The target is the Ecp2 effector protein-like domain-containing protein from Chaetomium.

Target sequence: MKASVLSKVAIATTWRFATATSAPLASEKREYNLCGDSTFVDESTGGSPLASDCEQLWRNNNQYPYHQLTLGVERPLVTWGTCAFSATAVVTPYLDGIWWTNIGDEDITDLVRDSISKFTRDGKVGARGTAECYDDTAIDWRIHHT

Starting binder sequence: NEKEELKKEYKKEILIKAQIVQELMELHVENPEDEEKNKLYSKLIDKHIQGLKDTKKKYRKLLQ

Modelled complex:
Amino acid sequence: MKASVLSKVAIATTWRFATATSAPLASEKREYNLCGDSTFVDESTGGSPLASDCEQLWRNNNQYPYHQLTLGVERPLVTWGTCAFSATAVVTPYLDGIWWTNIGDEDITDLVRDSISKFTRDGKVGARGTAECYDDTAIDWRIHHT
Amino acid sequence: NEKEELKKEYKKEILIKAQIVQELMELHVENPEDEEKNKLYSKLIDKHIQGLKDTKKKYRKLLQ
């Protein structure tokens, strides 16, 4: 976990929650597309999340513009109802010493939306894949039941 | 050899630009109310991400 980044933002994090209730509707918020092409693997089963919850997940994915991913630590980044999107960083061979990267909110939106389109079966969807991000770090991600 | 030194240079450039992108994203998030700064940070983020894409292409060609 990169405490130094979080500590620099700790006071700023509180302003985000305080101002979000009054944020201008016409805000020119930047959506972050930090990762490139991904593989897609179908993991839909009867235990998978509802596709409708995953639809709500990506449609309402606007709370954090990006998420920091630590090497080898998978965690849920965004959830809605039965649906969770989780990811972790994977070490690339030529970025020795780097143990984090970032995934953007637009990346998550695109991955979830595309997984729903590709793999929904009987109203449920599960998926996983691997993508490369802006700093050439690979990430693993999956869509799964909360 | 020269190929290995060039690989090291590209890796170093990727690391430096990735750190710049990280810092710009932090500035962008921390200044949501300053529209002019937000537009500037967004442009700089895009510029450096494009630079990273270009450097990654050169690095991958070198691996072939």

All structures and binding effects described here are computed, and none is measured.

Is complex formation with the target favoured or disfavoured by V29F in the binder?

Disfavoured, by prediction, so the starting design remains the baseline. V29, on the binder's first helix, rests against the target's P65 and Y66. With phenylalanine there, no reliable binding arrangement emerges, which suggests the rigid ring is too bulky for the spot.

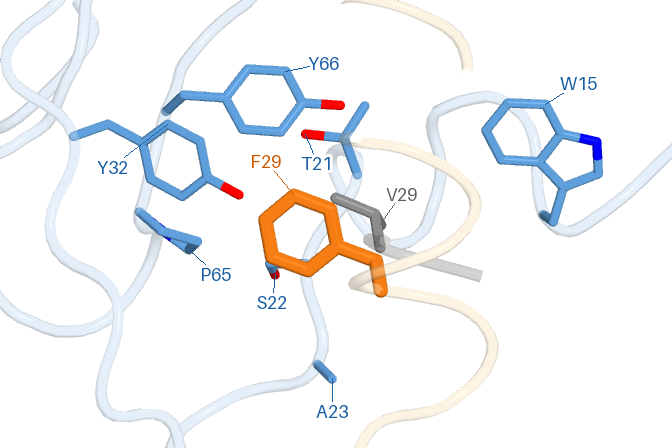
V29F beside the target's Y32, P65 and Y66, with the old side chain gray, the new one orange and target residues blue. Here and below, any dashes link polar atoms that lie close in one sampled model; the discussion ignores those that don't recur across predictions.

Is there any binding benefit from H28K, V29E and L52M together?

None; they are a large predicted liability. In the baseline, binder H28 lies against the target's R30 and Y32 and hydrogen bonds to Y32, while L52, on the second helix, meets target Y134. The variant cannot be placed with confidence. Lysine may be repelled by R30, but any of the three mutations could contribute.

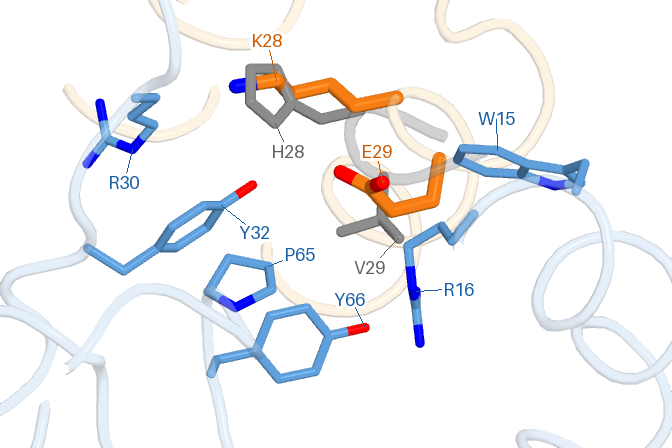
H28K and V29E, laid onto the earlier pose, near the target's R30, Y32, P65 and Y66.

Is the M25W, E26Y, E30K variant worth synthesizing if my goal is tighter binding?

No, it is predicted to bind far worse. Binder M25 nestles among the target's Y32, L34, Y66 and N102, whereas E26 only grazes the target and E30 makes no lasting contact. The variant's placement is uncertain, but the likeliest problem is a broad tryptophan replacing a slim, flexible methionine.

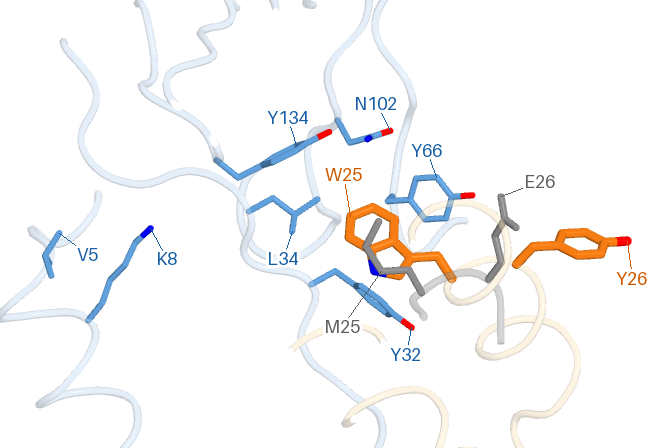
M25W and E26Y with the target's Y32, L34, Y66 and N102.

Do A18R and P32E make this a better binder?

Yes, the prediction improves, and this design becomes the baseline. On the first helix, A18 touched only the target's D135. Arginine forms a salt bridge with that aspartate, hydrogen bonds to the backbone of target W100 and lies against I98 and W100. The binder shifts, bringing its K11 and I14 onto target L95 and its I49 onto Y134. Binder E32, in the loop, merely brushes target K29, so arginine is the likelier source of the gain, though it is not tested alone.

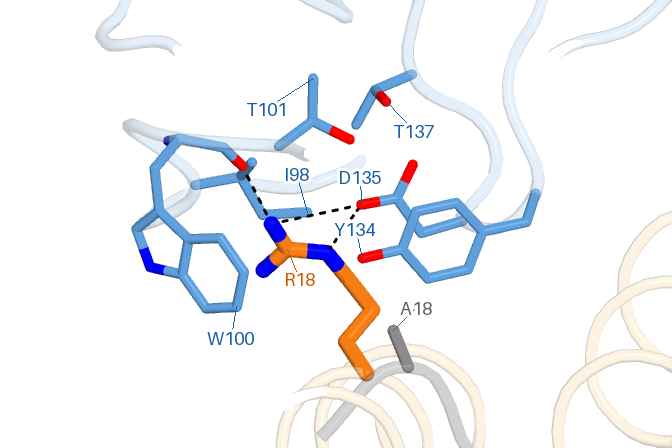
A18R with the target's I98, W100 and D135.

Do R18Q and I45E favour or disfavour complex formation?

They are predicted to disfavour it. Binder Q18 keeps the hydrogen bond to the target's W100 backbone and bonds to Y134 and D135, but being neutral it cannot form the salt bridge. On the second helix, I45 covered target R30 and Y32, while glutamate offers only a hydrogen bond to Y32. The binder also shifts off target L95 and I98. The new hydrogen bonds apparently fail to repay the lost charge pairing and hydrophobic contact.

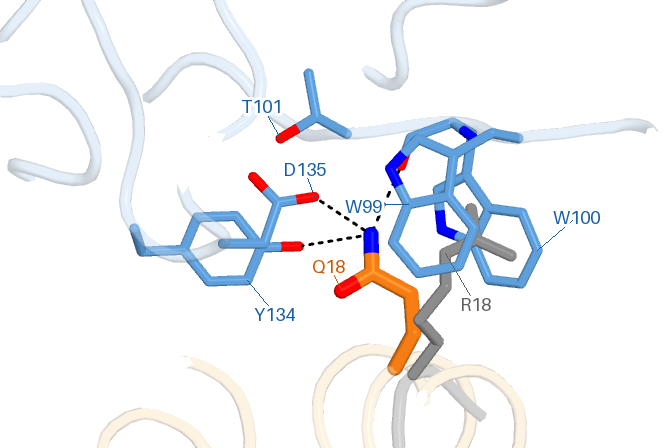
R18Q, with the old binder laid onto the new pose, near the target's W100, Y134 and D135.

Does binding gain anything from I14L, R18A and L52I?

No, the combination is a predicted liability. Alanine at binder position 18 gives up arginine's salt bridge and backbone hydrogen bond. In a shifted pose, binder L14 meets the target's P93, D135 and D136 instead of L95, and I52 stays on Y134. Target D136 trades a salt bridge with binder R60 for one with K56. The result fits a useful role for R18 without isolating it.

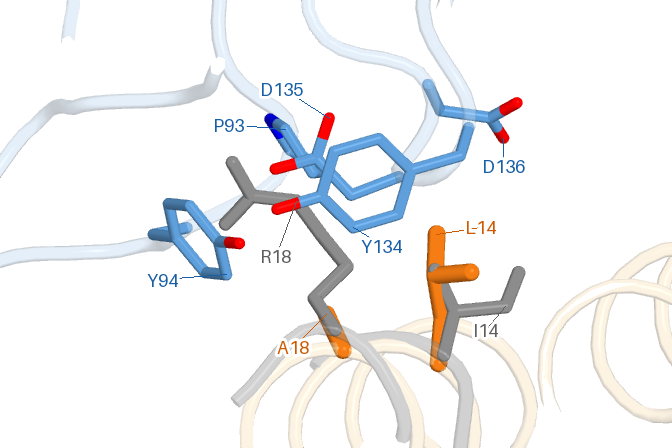
R18A and I14L, with the old binder laid onto the new pose, near the target's P93, Y94, D135 and D136.

Would the M25F, E32Y, L52K variant be worth making for tighter binding?

No, its predicted binding is far worse, and it has no dependable pose. Another rigid ring replaces binder M25, and a charged lysine replaces the leucine against the target's Y134. Either could spoil a hydrophobic contact. Binder E32 has little contact to lose, making that mutation a less obvious cause.

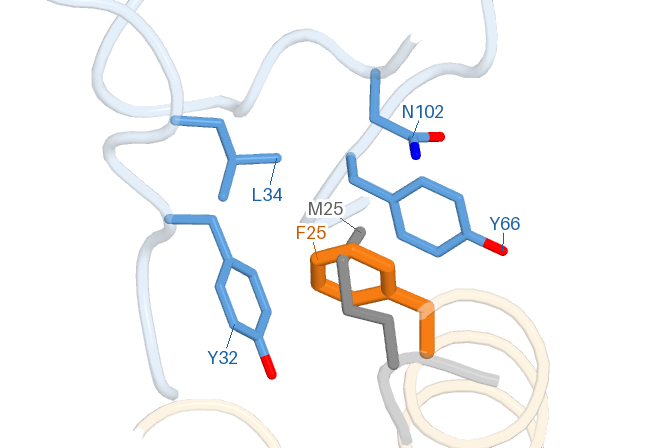
M25F among the target's Y32, L34, Y66 and N102.

Does E26Q make the binder better?

Yes, by prediction, and it joins the baseline. Glutamate and glutamine at this first-helix position both just skim the target's Y66, so the local contacts don't explain the gain. Farther away, binder Y10 picks up target Y94 and a hydrogen bond to D136, while binder R18 leaves I98 and Y59 leaves Y94.

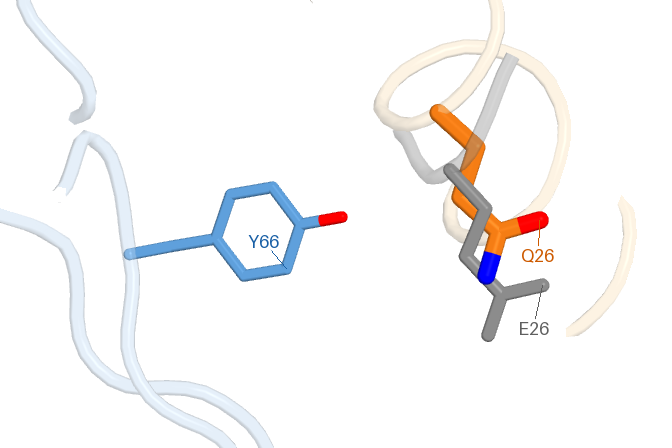
E26Q next to the target's Y66.

Is complex formation helped or hindered by M25G, D46G and I49N?

Strongly hindered, the prediction says, with no clear pose left. The mutations remove the binder's methionine from its niche, delete D46's salt bridge to the target's R30 and put a polar amide where I49 meets Y134. Glycines also tend to destabilize helices, so both fold and interface may suffer.

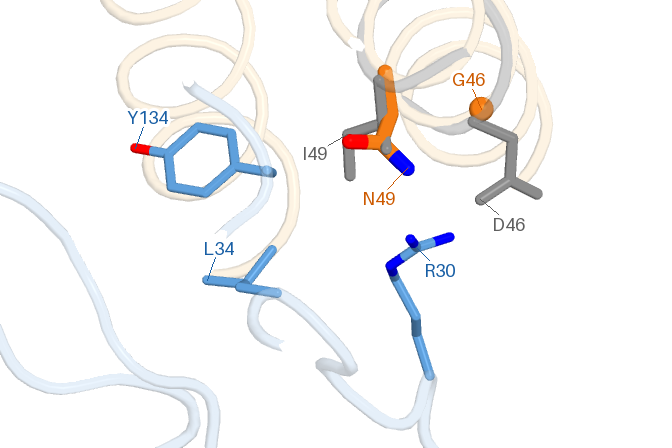
I49N and D46G, laid onto the earlier pose, with the target's R30, L34 and Y134.

Is there any binding benefit from L15I, Q26E and L52V?

Yes, a predicted benefit, and this design is the new baseline, with glutamate back at position 26. Binder L15 rested on the target's I98, whereas isoleucine only brushes L95, D96 and I98. V52 keeps leucine's contacts with target Y134 and D135. As the pose shifts, binder K11 gains target Y94, R18 regains I98 and K56 hydrogen bonds to the Y134 backbone, while Y10 loses its contacts. The branched side chains may let the helices seat differently, but no single mutation can be credited.

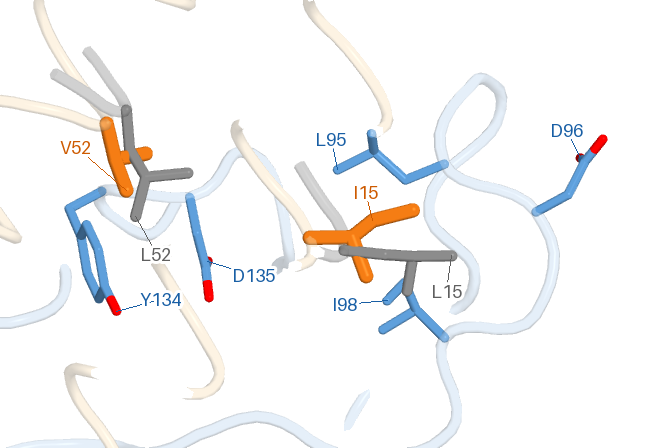
L52V and L15I with the target's L95, D96, I98, Y134 and D135.

Is the K39N variant worth synthesizing for a tighter complex?

Probably not; predicted binding is about the same, and the baseline stays. K39, on the binder's second helix, only grazes the target's E28, and asparagine makes no lasting contact. This possible charge pair seems to contribute little.

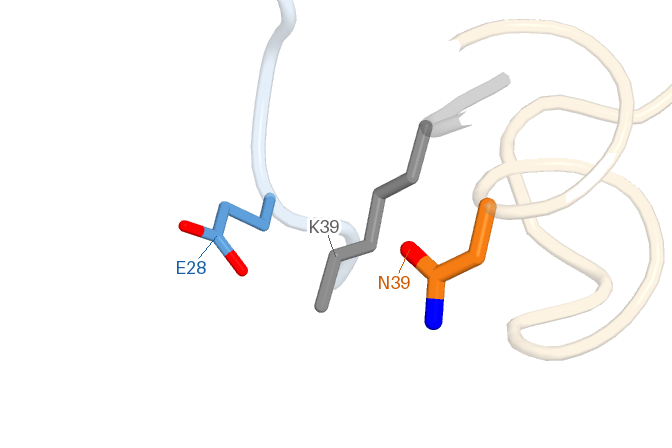
K39N near the target's E28.

Do R18Y and H28Q make this a better binder?

No, a far worse one by prediction, with no trustworthy placement. Tyrosine cannot reproduce the salt bridge from binder R18 to the target's D135, and glutamine lacks the ring that binder H28 sets against target R30 and Y32. Two separate patches are probably disturbed at once.

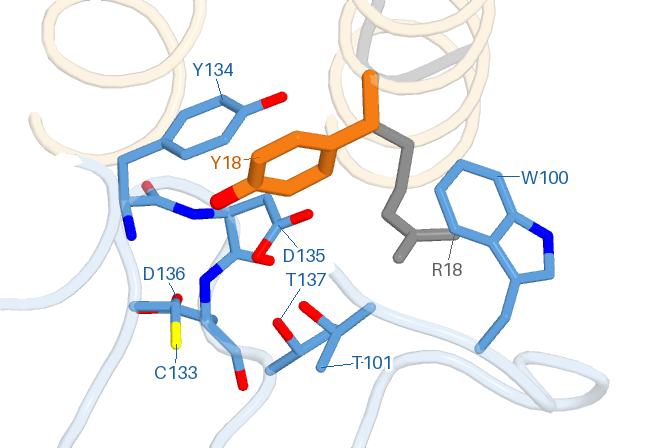
R18Y, laid onto the earlier pose, with the target's W100, Y134 and D135.

Is complex formation favoured or disfavoured by R18M, K39R and V52I?

Strongly disfavoured in the prediction. Binder M18 touches the same target residues as arginine, I98, W100 and D135, but makes neither the salt bridge nor the backbone hydrogen bond. Binder I52 keeps target Y134 and loses D135, and R39 makes no steady contact. Although three things change, this suggests that filling the space at position 18 is not enough without arginine's charged tip.

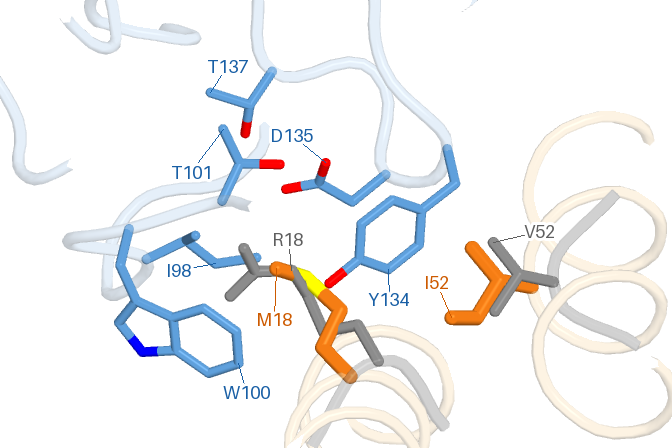
R18M and V52I with the target's I98, W100, Y134 and D135.

Do V29E and K39E bring any binding benefit?

No predicted benefit and no harm, so the baseline is kept. Binder E29 still lies against the target's P65 and adds a hydrogen bond to Y32, but binder H28 no longer packs against Y32 and M25 loses N102. These changes may cancel. Binder E39 has no lasting target contact. Position 29 thus appears to accept a flexible polar side chain more readily than phenylalanine.

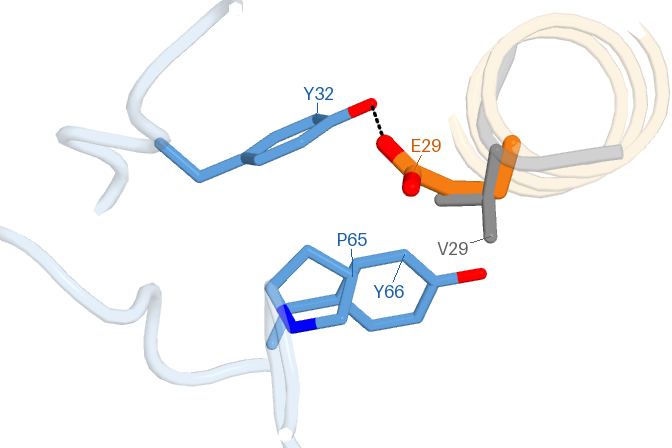
V29E, with the old binder laid onto the new pose, near the target's Y32, P65 and Y66.

If I want tighter binding, should I make the I15S, R18L, D46E variant?

No, it is expected to bind far worse, and its pose is unresolved. Leucine removes the binder's charge pairing with target D135, and serine removes hydrophobic bulk near L95 and I98. D46E keeps the negative charge that pairs with target R30 but lengthens its reach. Losing R18 is a plausible cause, though the effects cannot be separated.

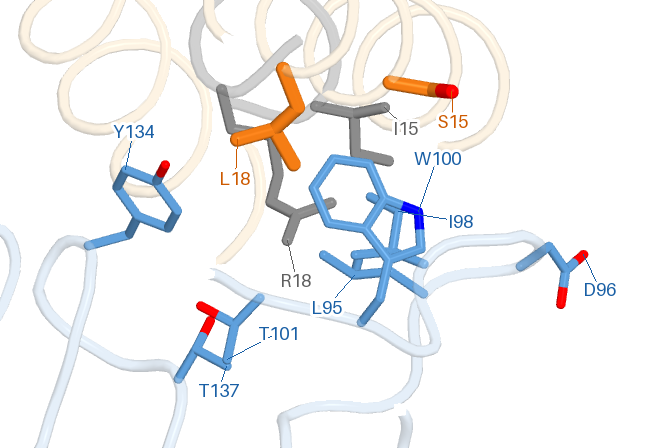
R18L and I15S with the target's L95, D96, I98 and W100.

Is the binder improved by R18N, M25W and K56N?

No, it is predicted to be far worse and finds no convincing pose. Binder K56, on the second helix, normally forms a salt bridge with the target's D136 and a hydrogen bond to the Y134 backbone. Short, neutral asparagines here and at 18 remove two positive charges facing the target's aspartates, while tryptophan probably crowds the methionine site.

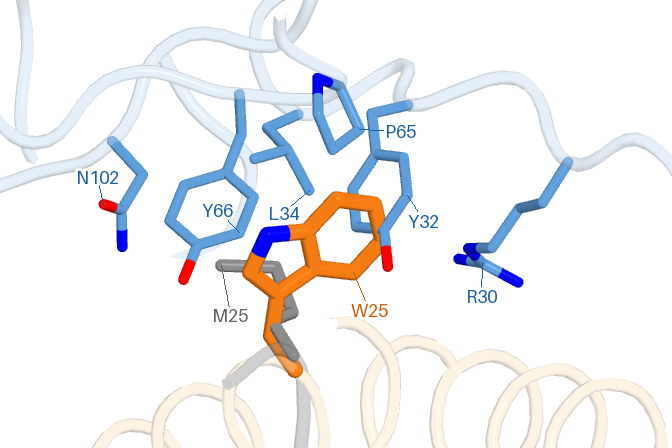
M25W, laid onto the earlier pose, with the target's Y32, L34, Y66 and N102.

Do R18Q, Q22M and V29E help or hinder complex formation?

They are predicted to hinder it greatly, leaving the pose uncertain. Binder Q22, on the first helix, hydrogen bonds to the target's Q68 and N102, which methionine cannot do in the same way. R18's salt bridge goes too. Since V29E was tolerated alongside K39E, the other two mutations are the stronger suspects.

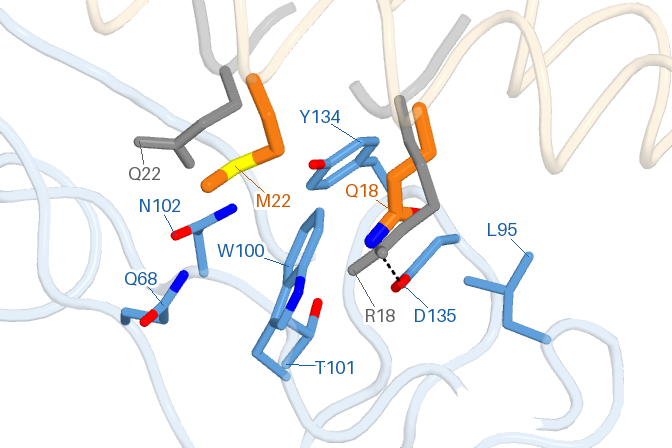
R18Q and Q22M with the target's Q68, W100, N102 and D135.

Is there any binding benefit from Q19E, D46Q and K56H?

None; together they are a large predicted liability. Binder Q46 loses the salt bridge to the target's R30, and nearby binder S42 loses its hydrogen bonds to that arginine. Binder H56 touches target L95, D135 and D136 and bonds to the D135 backbone, but lacks lysine's salt bridge to D136. Position 19 only brushes target W100 before and after, so the two lost charge pairs are the likeliest explanation.

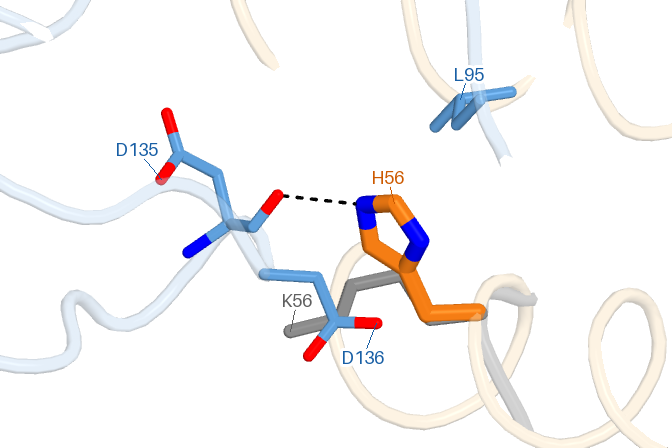
K56H, with the old binder laid onto the new pose, near the target's L95, D135 and D136.

The best design overall carries L15I, A18R, P32E and L52V. It is predicted to bind far better than the starting binder, with a confidently modelled interface.

Final binder sequence: NEKEELKKEYKKEIIIKRQIVQELMELHVENEEDEEKNKLYSKLIDKHIQGVKDTKKKYRKLLQ

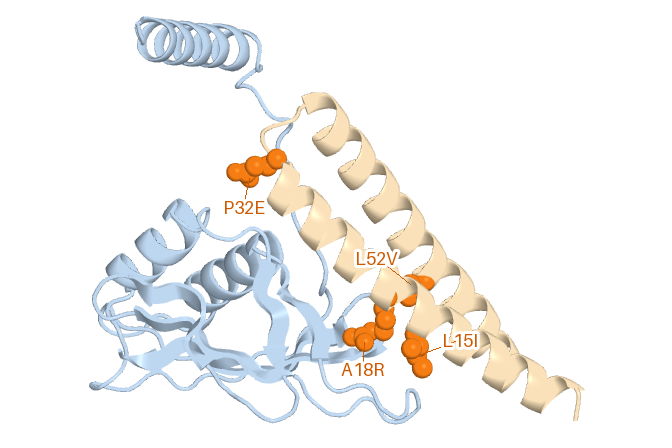
The whole final complex, with the target pale blue, the binder pale orange and side chains that differ from the start as orange spheres.

What does this target want from a binder?

The predictions favour complementary charges at both ends of the interface. Binder R18 pairs with the target's D135 and reaches the W100 backbone, while K56 and R60 pair with D136. At the other end, binder D46 pairs with target R30, supported by hydrogen bonds from S42.

Between these, they favour a flexible methionine at binder position 25 among the target's Y32, L34, Y66 and N102, a hydrogen-bonding glutamine at 22 for Q68 and N102, and histidine at 28 against R30 and Y32. Aliphatic side chains at binder positions 21, 49 and 52 cover target Y134, and I45 rests on R30. Binder K11, I14 and Y59 cover the target's Y94 and L95.

The changes to avoid are neutral residues at binder positions 18, 46 and 56, aromatic rings at 25 or 29, and glycine at 25. Most of these appear only alongside other mutations, so the individual lessons are inferences. Position 39 looks the freest to vary.